Client: A loop glutamate stands out beside the leucine-rich helices of this site. The target is the C-terminal domain of an iron-containing alcohol dehydrogenase-like protein from a marine sediment metagenome.

Target: MLLGSLLAGMALGEAGVGAVHALAHVLGGRHGVGHGVANALFLPYVMAFNRIGCREKYAKVASLLGERVEGLSLDRASLAAVEAVRTLSDDLGIPQRLSDLGIPEDSLDLMAETSMQTQGRILANNPRVVSLSDAKRILREAY

Starting minibinder: MLEKRRYSLEEIEELAKQGDEEAVKEAVRSNVYNPEDDPSSDLDIFAAYAFARQFLRRLRREREQ

This is the structural model for those sequences.
Amino acid sequence: MLLGSLLAGMALGEAGVGAVHALAHVLGGRHGVGHGVANALFLPYVMAFNRIGCREKYAKVASLLGERVEGLSLDRASLAAVEAVRTLSDDLGIPQRLSDLGIPEDSLDLMAETSMQTQGRILANNPRVVSLSDAKRILREAY
Amino acid sequence: MLEKRRYSLEEIEELAKQGDEEAVKEAVRSNVYNPEDDPSSDLDIFAAYAFARQFLRRLRREREQ
């Protein structure tokens, strides 16, 4: 059990690597949100963005999380990973929206701009290239 | 009711062995709200997340039998 959980945790971290950490740093720095909450909040939204470029990897993540992916298309199997994380956060009662944390909607563009200006090294690790418009879209979907 | 602190994977596994669904959820939630300051705590949070997902799915399947 514990080894499988550690491997799955590493896979989740890799699924969100780059953009989750970059957005979490900015959310913490601007609004004082703890990095555990920020990481958990952004994870499913960043996964949804990254999935489009990483369907095979995300299908493996879904399998590691205990989802049944046999017979599914790569598109559906990879989406199951995102859905598993969303369901888990709901089960745990973790805030899933920036509005739930009192983040002003008019600060989202500045957060995206700050991420692009200050988190370039971390964003470069993201499996999919993150443009300014991508960062804005992720934040709007997380609102 | 659990203490609001960080729980190791071993502690969470022990709660799971007791069959206590709510305690496992509370322990993982507590880890999310009480991260350590160093970067390795992100891995610990995601590992606990994955453990919770795997455990809750197993419990659901057992209840459906």

Consultant: Every structure and every effect on binding here is a computational prediction, not an experimental measurement. Mutated residues are the binder's, and the partners they contact are the target's.

Client: The first design changes Glu10 to Trp and Tyr49 to His. Glu10 grazes Leu2; Tyr49 contacts Ala40, Leu88 and Leu92 and hydrogen-bonds to Ser89.

Consultant: The modelled interaction gets weaker. No reliable pose emerges, so any explanation is tentative, but histidine may be too polar for that leucine patch.

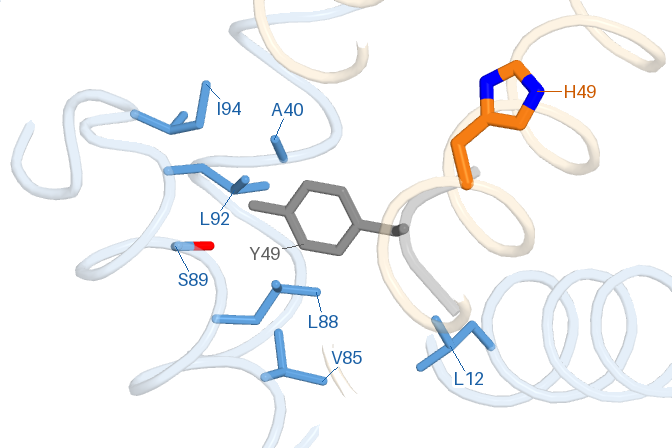
Tyr49 to His on the earlier pose near target Leu88, Ser89 and Leu92, with the old side chain gray, the new orange and target residues blue. Throughout, dashed lines are the polar contacts of just the one model drawn; the text goes by what most predictions agree on, which may be fewer bonds.

Client: What about Tyr49 to Leu with Gln54 to Arg? Gln54 touches Leu65 and hydrogen-bonds to Ser5 and the Leu64 backbone.

Consultant: Predicted binding is improved, making this the reference, the design to beat. Leu49 contacts only Leu88. Arg54 keeps the backbone bond and lies along Gly4, Ser5 and Leu65, a surface its long chain may suit. Either mutation could be responsible.

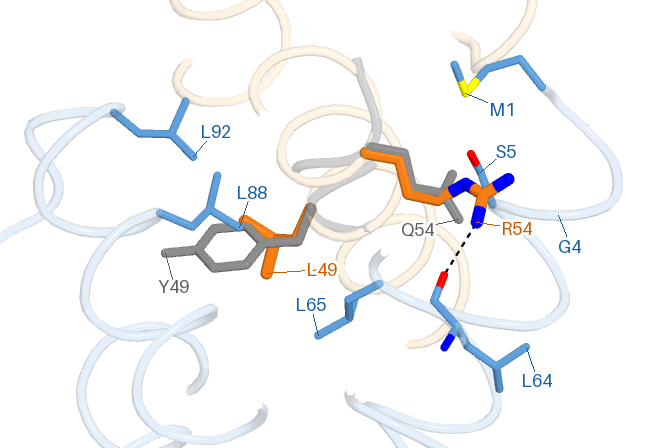
Gln54 to Arg and Tyr49 to Leu, with target Ser5, Leu64 and Leu88.

Client: Next come Glu10 to Gln, Lys25 to Leu and Arg53 to Tyr. Lys25 touches Leu92; Arg53 contacts Leu65, Ala84 and Leu88 and salt-bridges Glu67.

Consultant: They are predicted to be tolerated, and the reference stays. Gln10 and Leu25 keep the old contacts. Tyr53 preserves the packing and hydrogen-bonds to Glu67, apparently standing in for the salt bridge.

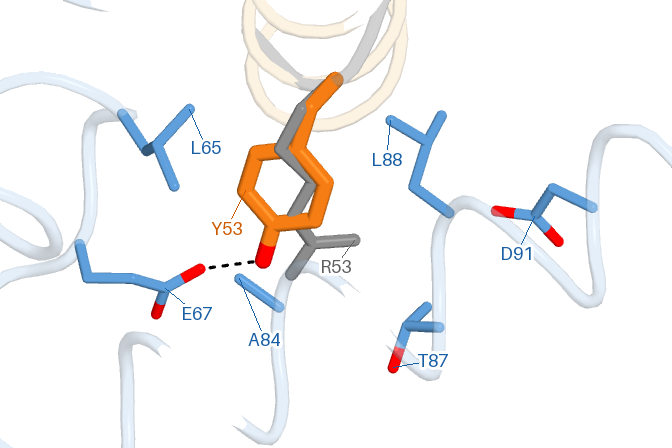
Arg53 to Tyr, with target Leu65, Glu67 and Leu88.

Client: And Val32 to Trp with Phe46 to Pro? Val32 meets Gly36, Val37 and Ile94; Phe46 covers Gly9, Leu12, Gly13 and target Leu43.

Consultant: This is expected to be a far weaker binder. The pose changes, taking Trp32 toward Leu88 and Leu92, while Pro46 only brushes Leu6 and Leu64. Proline probably disturbs the helix, and tryptophan may be too large.

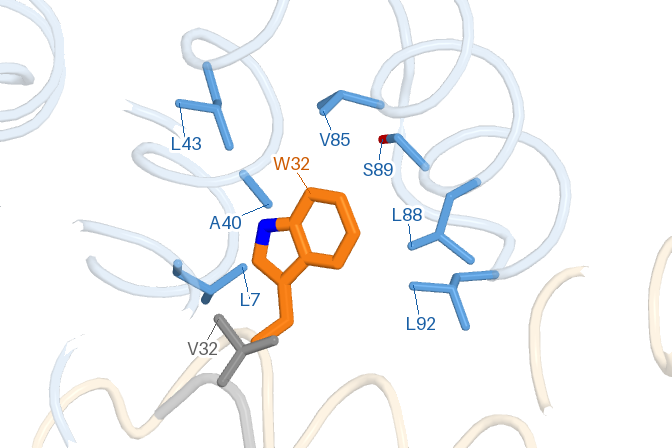
Val32 to Trp, with the old binder overlaid on the new pose near target Leu88 and Leu92.

Client: How do Pro35 to Phe and Ala52 to Ile fare? Pro35 rests on His35 and Gly36; Ala52 skims Leu88.

Consultant: They are computed to be highly unfavorable. Without a dependable pose, crowding by the larger side chains is only a guess.

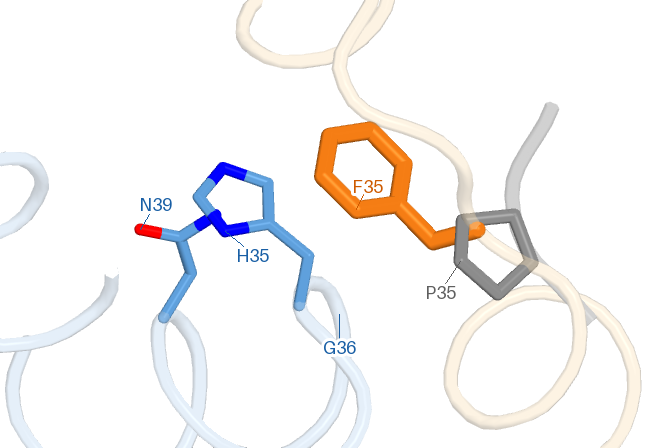
Pro35 to Phe, with target His35, Gly36 and Asn39.

Client: Consider Leu9 to Gln, Glu13 to Leu and Ala50 to Val. The first two touch Leu2, and Ala50 sits on Ala8.

Consultant: Predicted binding is sharply reduced. Gln9 and Leu13 lose steady contact, while Val50 meets Ser5, Ala8 and Leu65. Valine's branching may wedge the helices apart, though the lost Leu2 packing could also matter.

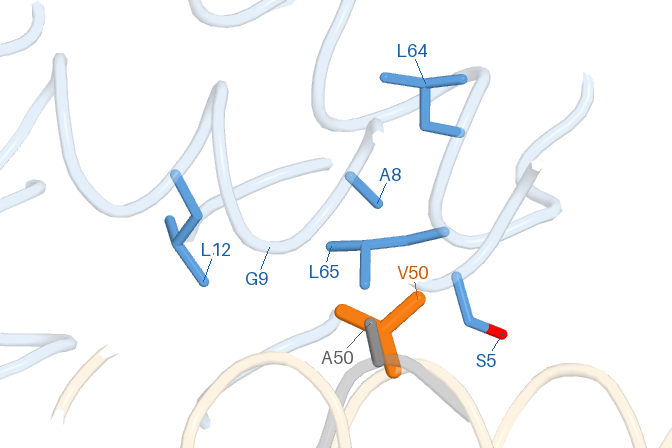
Ala50 to Val, with target Ser5, Ala8 and Leu65.

Client: What of Pro35 to Ala, Phe46 to Met and Phe51 to Leu? The first two have the contacts described earlier; Phe51 touches Met1, Leu2 and Ser5.

Consultant: The modelled interaction gets stronger, and all three enter the reference. Met46 retains phenylalanine's partners, Leu51 keeps Ser5, and Ala35 loosens its contacts. Binder Asp37 gains a hydrogen bond to His25, perhaps because the loop is freer without proline.

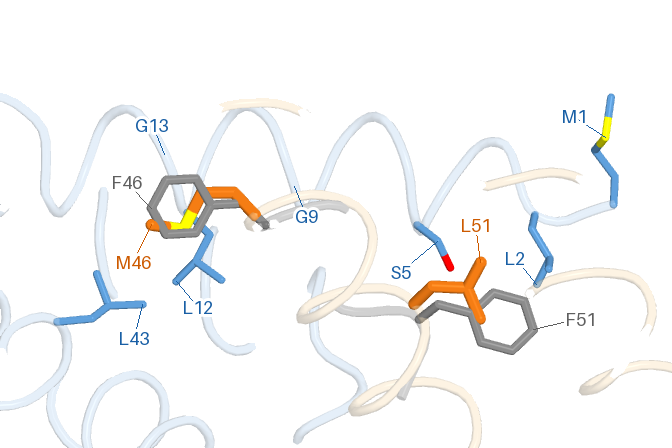
Phe46 to Met and Phe51 to Leu, with target Ser5, Gly9 and Leu12.

Client: Then Ala50 to Ser, Arg58 to Trp and Arg60 to Glu? Ala50 touches Ala8, Arg58 has no steady partner, and Arg60 salt-bridges Asp91.

Consultant: Predicted binding is essentially unchanged, so the reference stands. Ser50 keeps Ala8 and hydrogen-bonds to the Gly9 backbone; Trp58 and Glu60 make no lasting contact. The salt bridge seems dispensable, unless serine compensates.

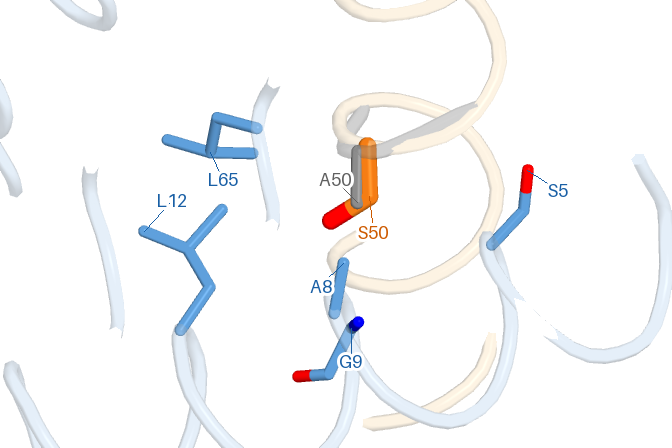
Ala50 to Ser, with target Ala8 and Gly9.

Client: Take Glu13 to Leu, Ala47 to Val and Leu49 to Met. Glu13 touches Leu2, Ala47 grazes Ser5 and Gly9, and Leu49 meets Leu88.

Consultant: These are predicted to be tolerated but aren't kept. Leu13 adds Met1, Val47 reaches Leu6 and Gly9, and Met49 holds Leu88, seemingly a comparable hydrophobic substitute.

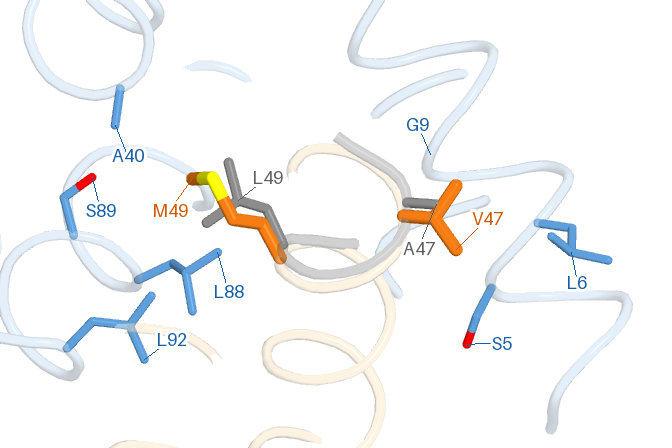
Leu49 to Met and Ala47 to Val, with target Leu6, Gly9 and Leu88.

Client: And Asp38 to Ser, Ala47 to Glu, Arg57 to Lys and Glu64 to Ala? Ala47 makes those light contacts, Arg57 pairs with Glu67, and the others have no steady partners.

Consultant: The set is predicted to be advantageous and becomes the reference. Glu47 lies against Leu6 and Gly9; Lys57 keeps the salt bridge and adds packing on Gly66 and Glu67. Ser38 and Ala64 remain unengaged. Closer packing may help, but no mutation is isolated.

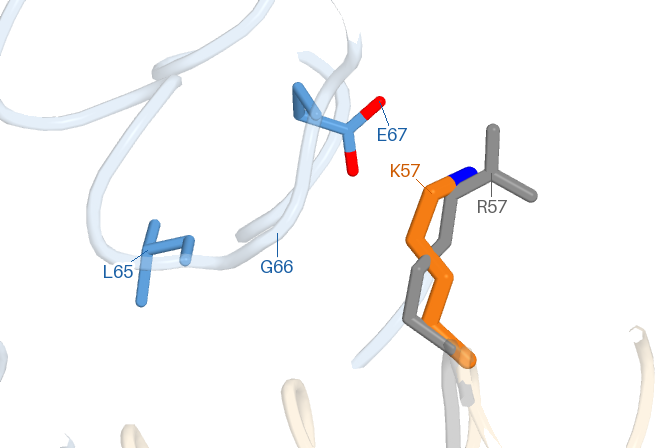
Arg57 to Lys, with target Gly66 and Glu67.

Client: What happens with Ala52 to Glu and Arg54 to Tyr? Ala52 skims Leu88; Arg54 spans Gly4, Ser5 and Leu65 and bonds to the Leu64 backbone.

Consultant: The modelled interaction gets much weaker. Glu52 meets Leu88 and Leu92 but approaches the like-charged Asp91, and Tyr54 touches only Met1. Repulsion and the lost backbone bond are both plausible causes.

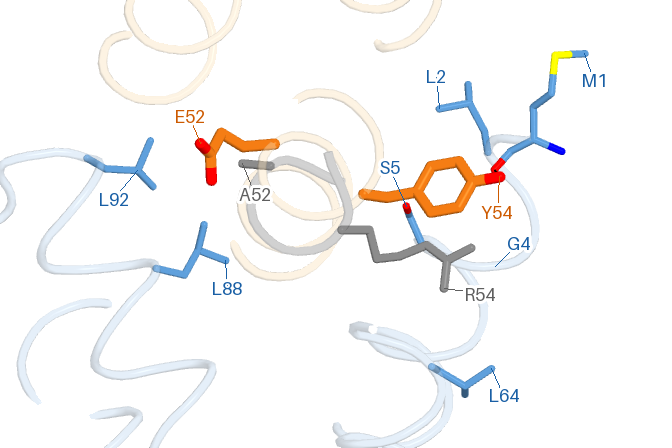
Arg54 to Tyr and Ala52 to Glu, with target Met1, Leu64 and Leu88.

Client: Now Arg29 to Gly, Asp42 to Lys and Phe55 to Leu. Arg29 hydrogen-bonds to the Leu92 and Gly93 backbones, Asp42 bonds to His35, and Phe55 touches Met1.

Consultant: The combination is predicted to be severely damaging. Leu55 keeps Met1, but Gly29 and Lys42 disengage. Lysine cannot accept a hydrogen bond as aspartate does, and glycine may also loosen its helix.

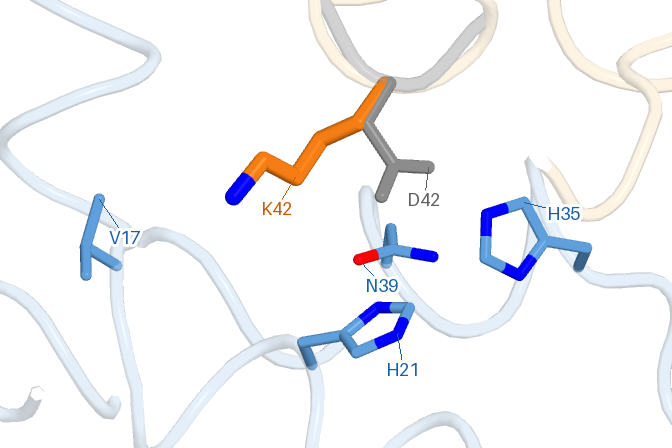
Asp42 to Lys, with target His21, His35 and Asn39.

Client: How about Arg6 to Val, Lys25 to Ile and Ile45 to Leu? Arg6 has no steady partner, Lys25 touches Leu92, and Ile45 brushes Gly36.

Consultant: This is expected to be a stronger binder and becomes the reference. Val6 stays unengaged, Ile25 keeps Leu92, and Leu45 settles against Gly36. Binder Val32 gains a backbone hydrogen bond with Val37, suggesting a snugger fit.

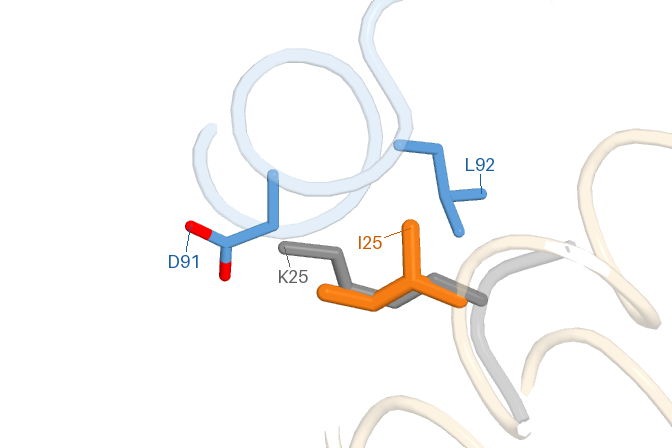
Lys25 to Ile, with target Asp91 and Leu92.

Client: Next are Asp42 to Glu, Leu49 to Tyr and Leu56 to Ile. Asp42 bonds to His21 and His35, Leu49 touches Leu88, and Leu56 meets Asp91.

Consultant: Predicted binding is reduced. Glu42 keeps both bonds, and Tyr49 reaches Leu12, Leu88, Leu92 and target Leu43 and bonds to Ser89. Ile56 loosens its contact, and binder Leu45 loses Gly36. These mixed changes don't clearly explain the decline.

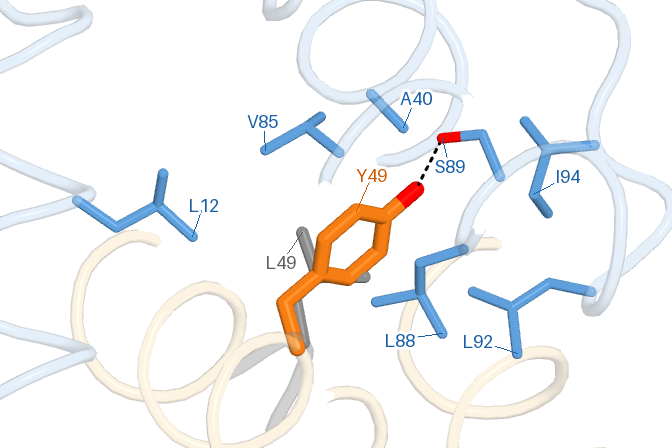
Leu49 to Tyr, with target Leu12, Leu88, Ser89 and Leu92.

Client: And Leu9 to Phe, Leu43 to Ile and Arg54 to His? Leu9 touches Leu2 and Leu6, binder Leu43 meets Met10, and Arg54 bonds to the Leu64 backbone.

Consultant: They are computed to be unfavorable. Phe9 shifts to Ser5 and Leu6, Ile43 loses Met10, and His54 only grazes its neighbors, perhaps too rigid to make the backbone bond.

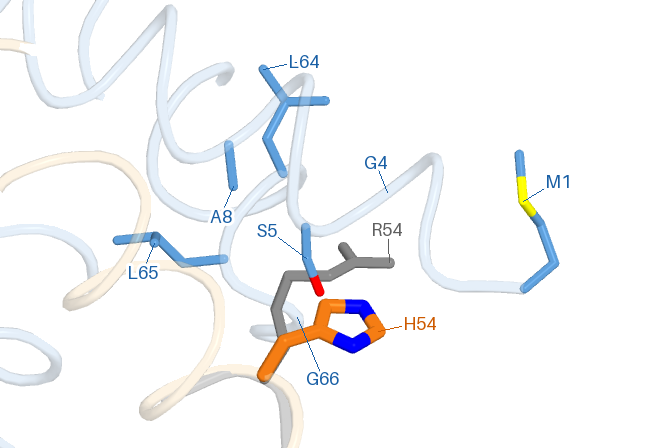
Arg54 to His, with target Ser5, Leu64 and Leu65.

Client: What about Glu47 to Tyr, Ala52 to Phe, Arg54 to Met and Lys57 to Asn? Glu47 touches Leu6 and Gly9, Ala52 skims Leu88, Arg54 holds Leu64, and Lys57 salt-bridges Glu67.

Consultant: The modelled interaction gets far weaker. Tyr47 adds Met10, and Phe52 presses on Leu88, Asp91 and Leu92. Met54 keeps the packing without the backbone bond, and Asn57 trades the salt bridge for hydrogen bonds. Added bulk apparently cannot repay those losses, and may itself hurt.

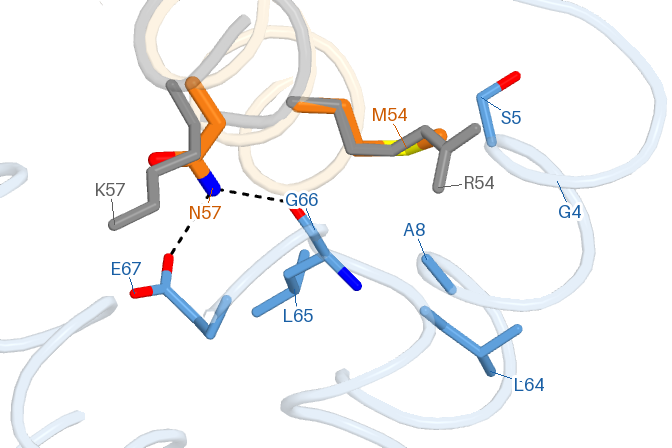
Arg54 to Met and Lys57 to Asn, with target Leu64, Leu65 and Glu67.

Client: Which design is best overall?

Consultant: The reference that introduces Val6, Ile25 and Leu45. It has a confidently modelled interface and is expected to bind far more strongly than the start.

Final sequence: MLEKRVYSLEEIEELAKQGDEEAVIEAVRSNVYNAEDSPSSDLDLMEALALARRFLKRLRRERAQ

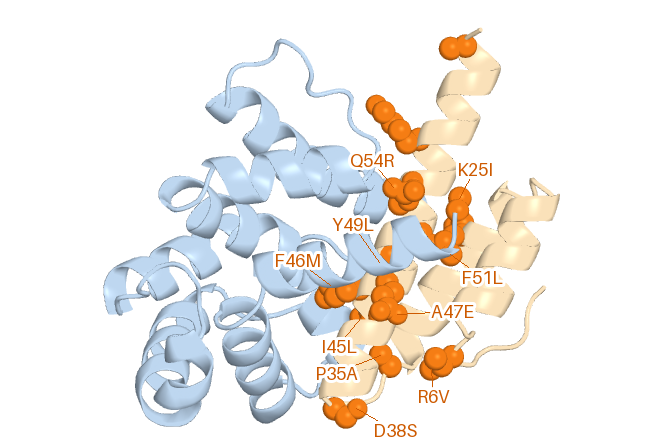
The final complex, with the target pale blue, the binder pale orange and side chains changed from the start as orange spheres.

Client: So what does this target want?

Consultant: The predictions favor an interface carried mainly by the binder's third helix, although grouped mutations make individual credit uncertain. They favor hydrophobic side chains of moderate size: Met46 over target Gly9 and Leu12, Leu49 on target Leu88, and binder Leu43 on target Met10. Binder Leu9, Ile25 and Val32 extend that packing.

Among polar contacts, they favor binder Arg54 bonding to the target's Leu64 backbone, Arg29 to its Leu92 backbone, Asp37 and Asp42 to its histidines, and positive charge at binder position 57 beside target Glu67. Binder position 53 accepts arginine or tyrosine.

They also favor alanine or serine at binder position 50 and alanine at 52. They argue against bulk at those positions, proline at 46, positive charge at 42, and side chains at 54 that lose the backbone bond.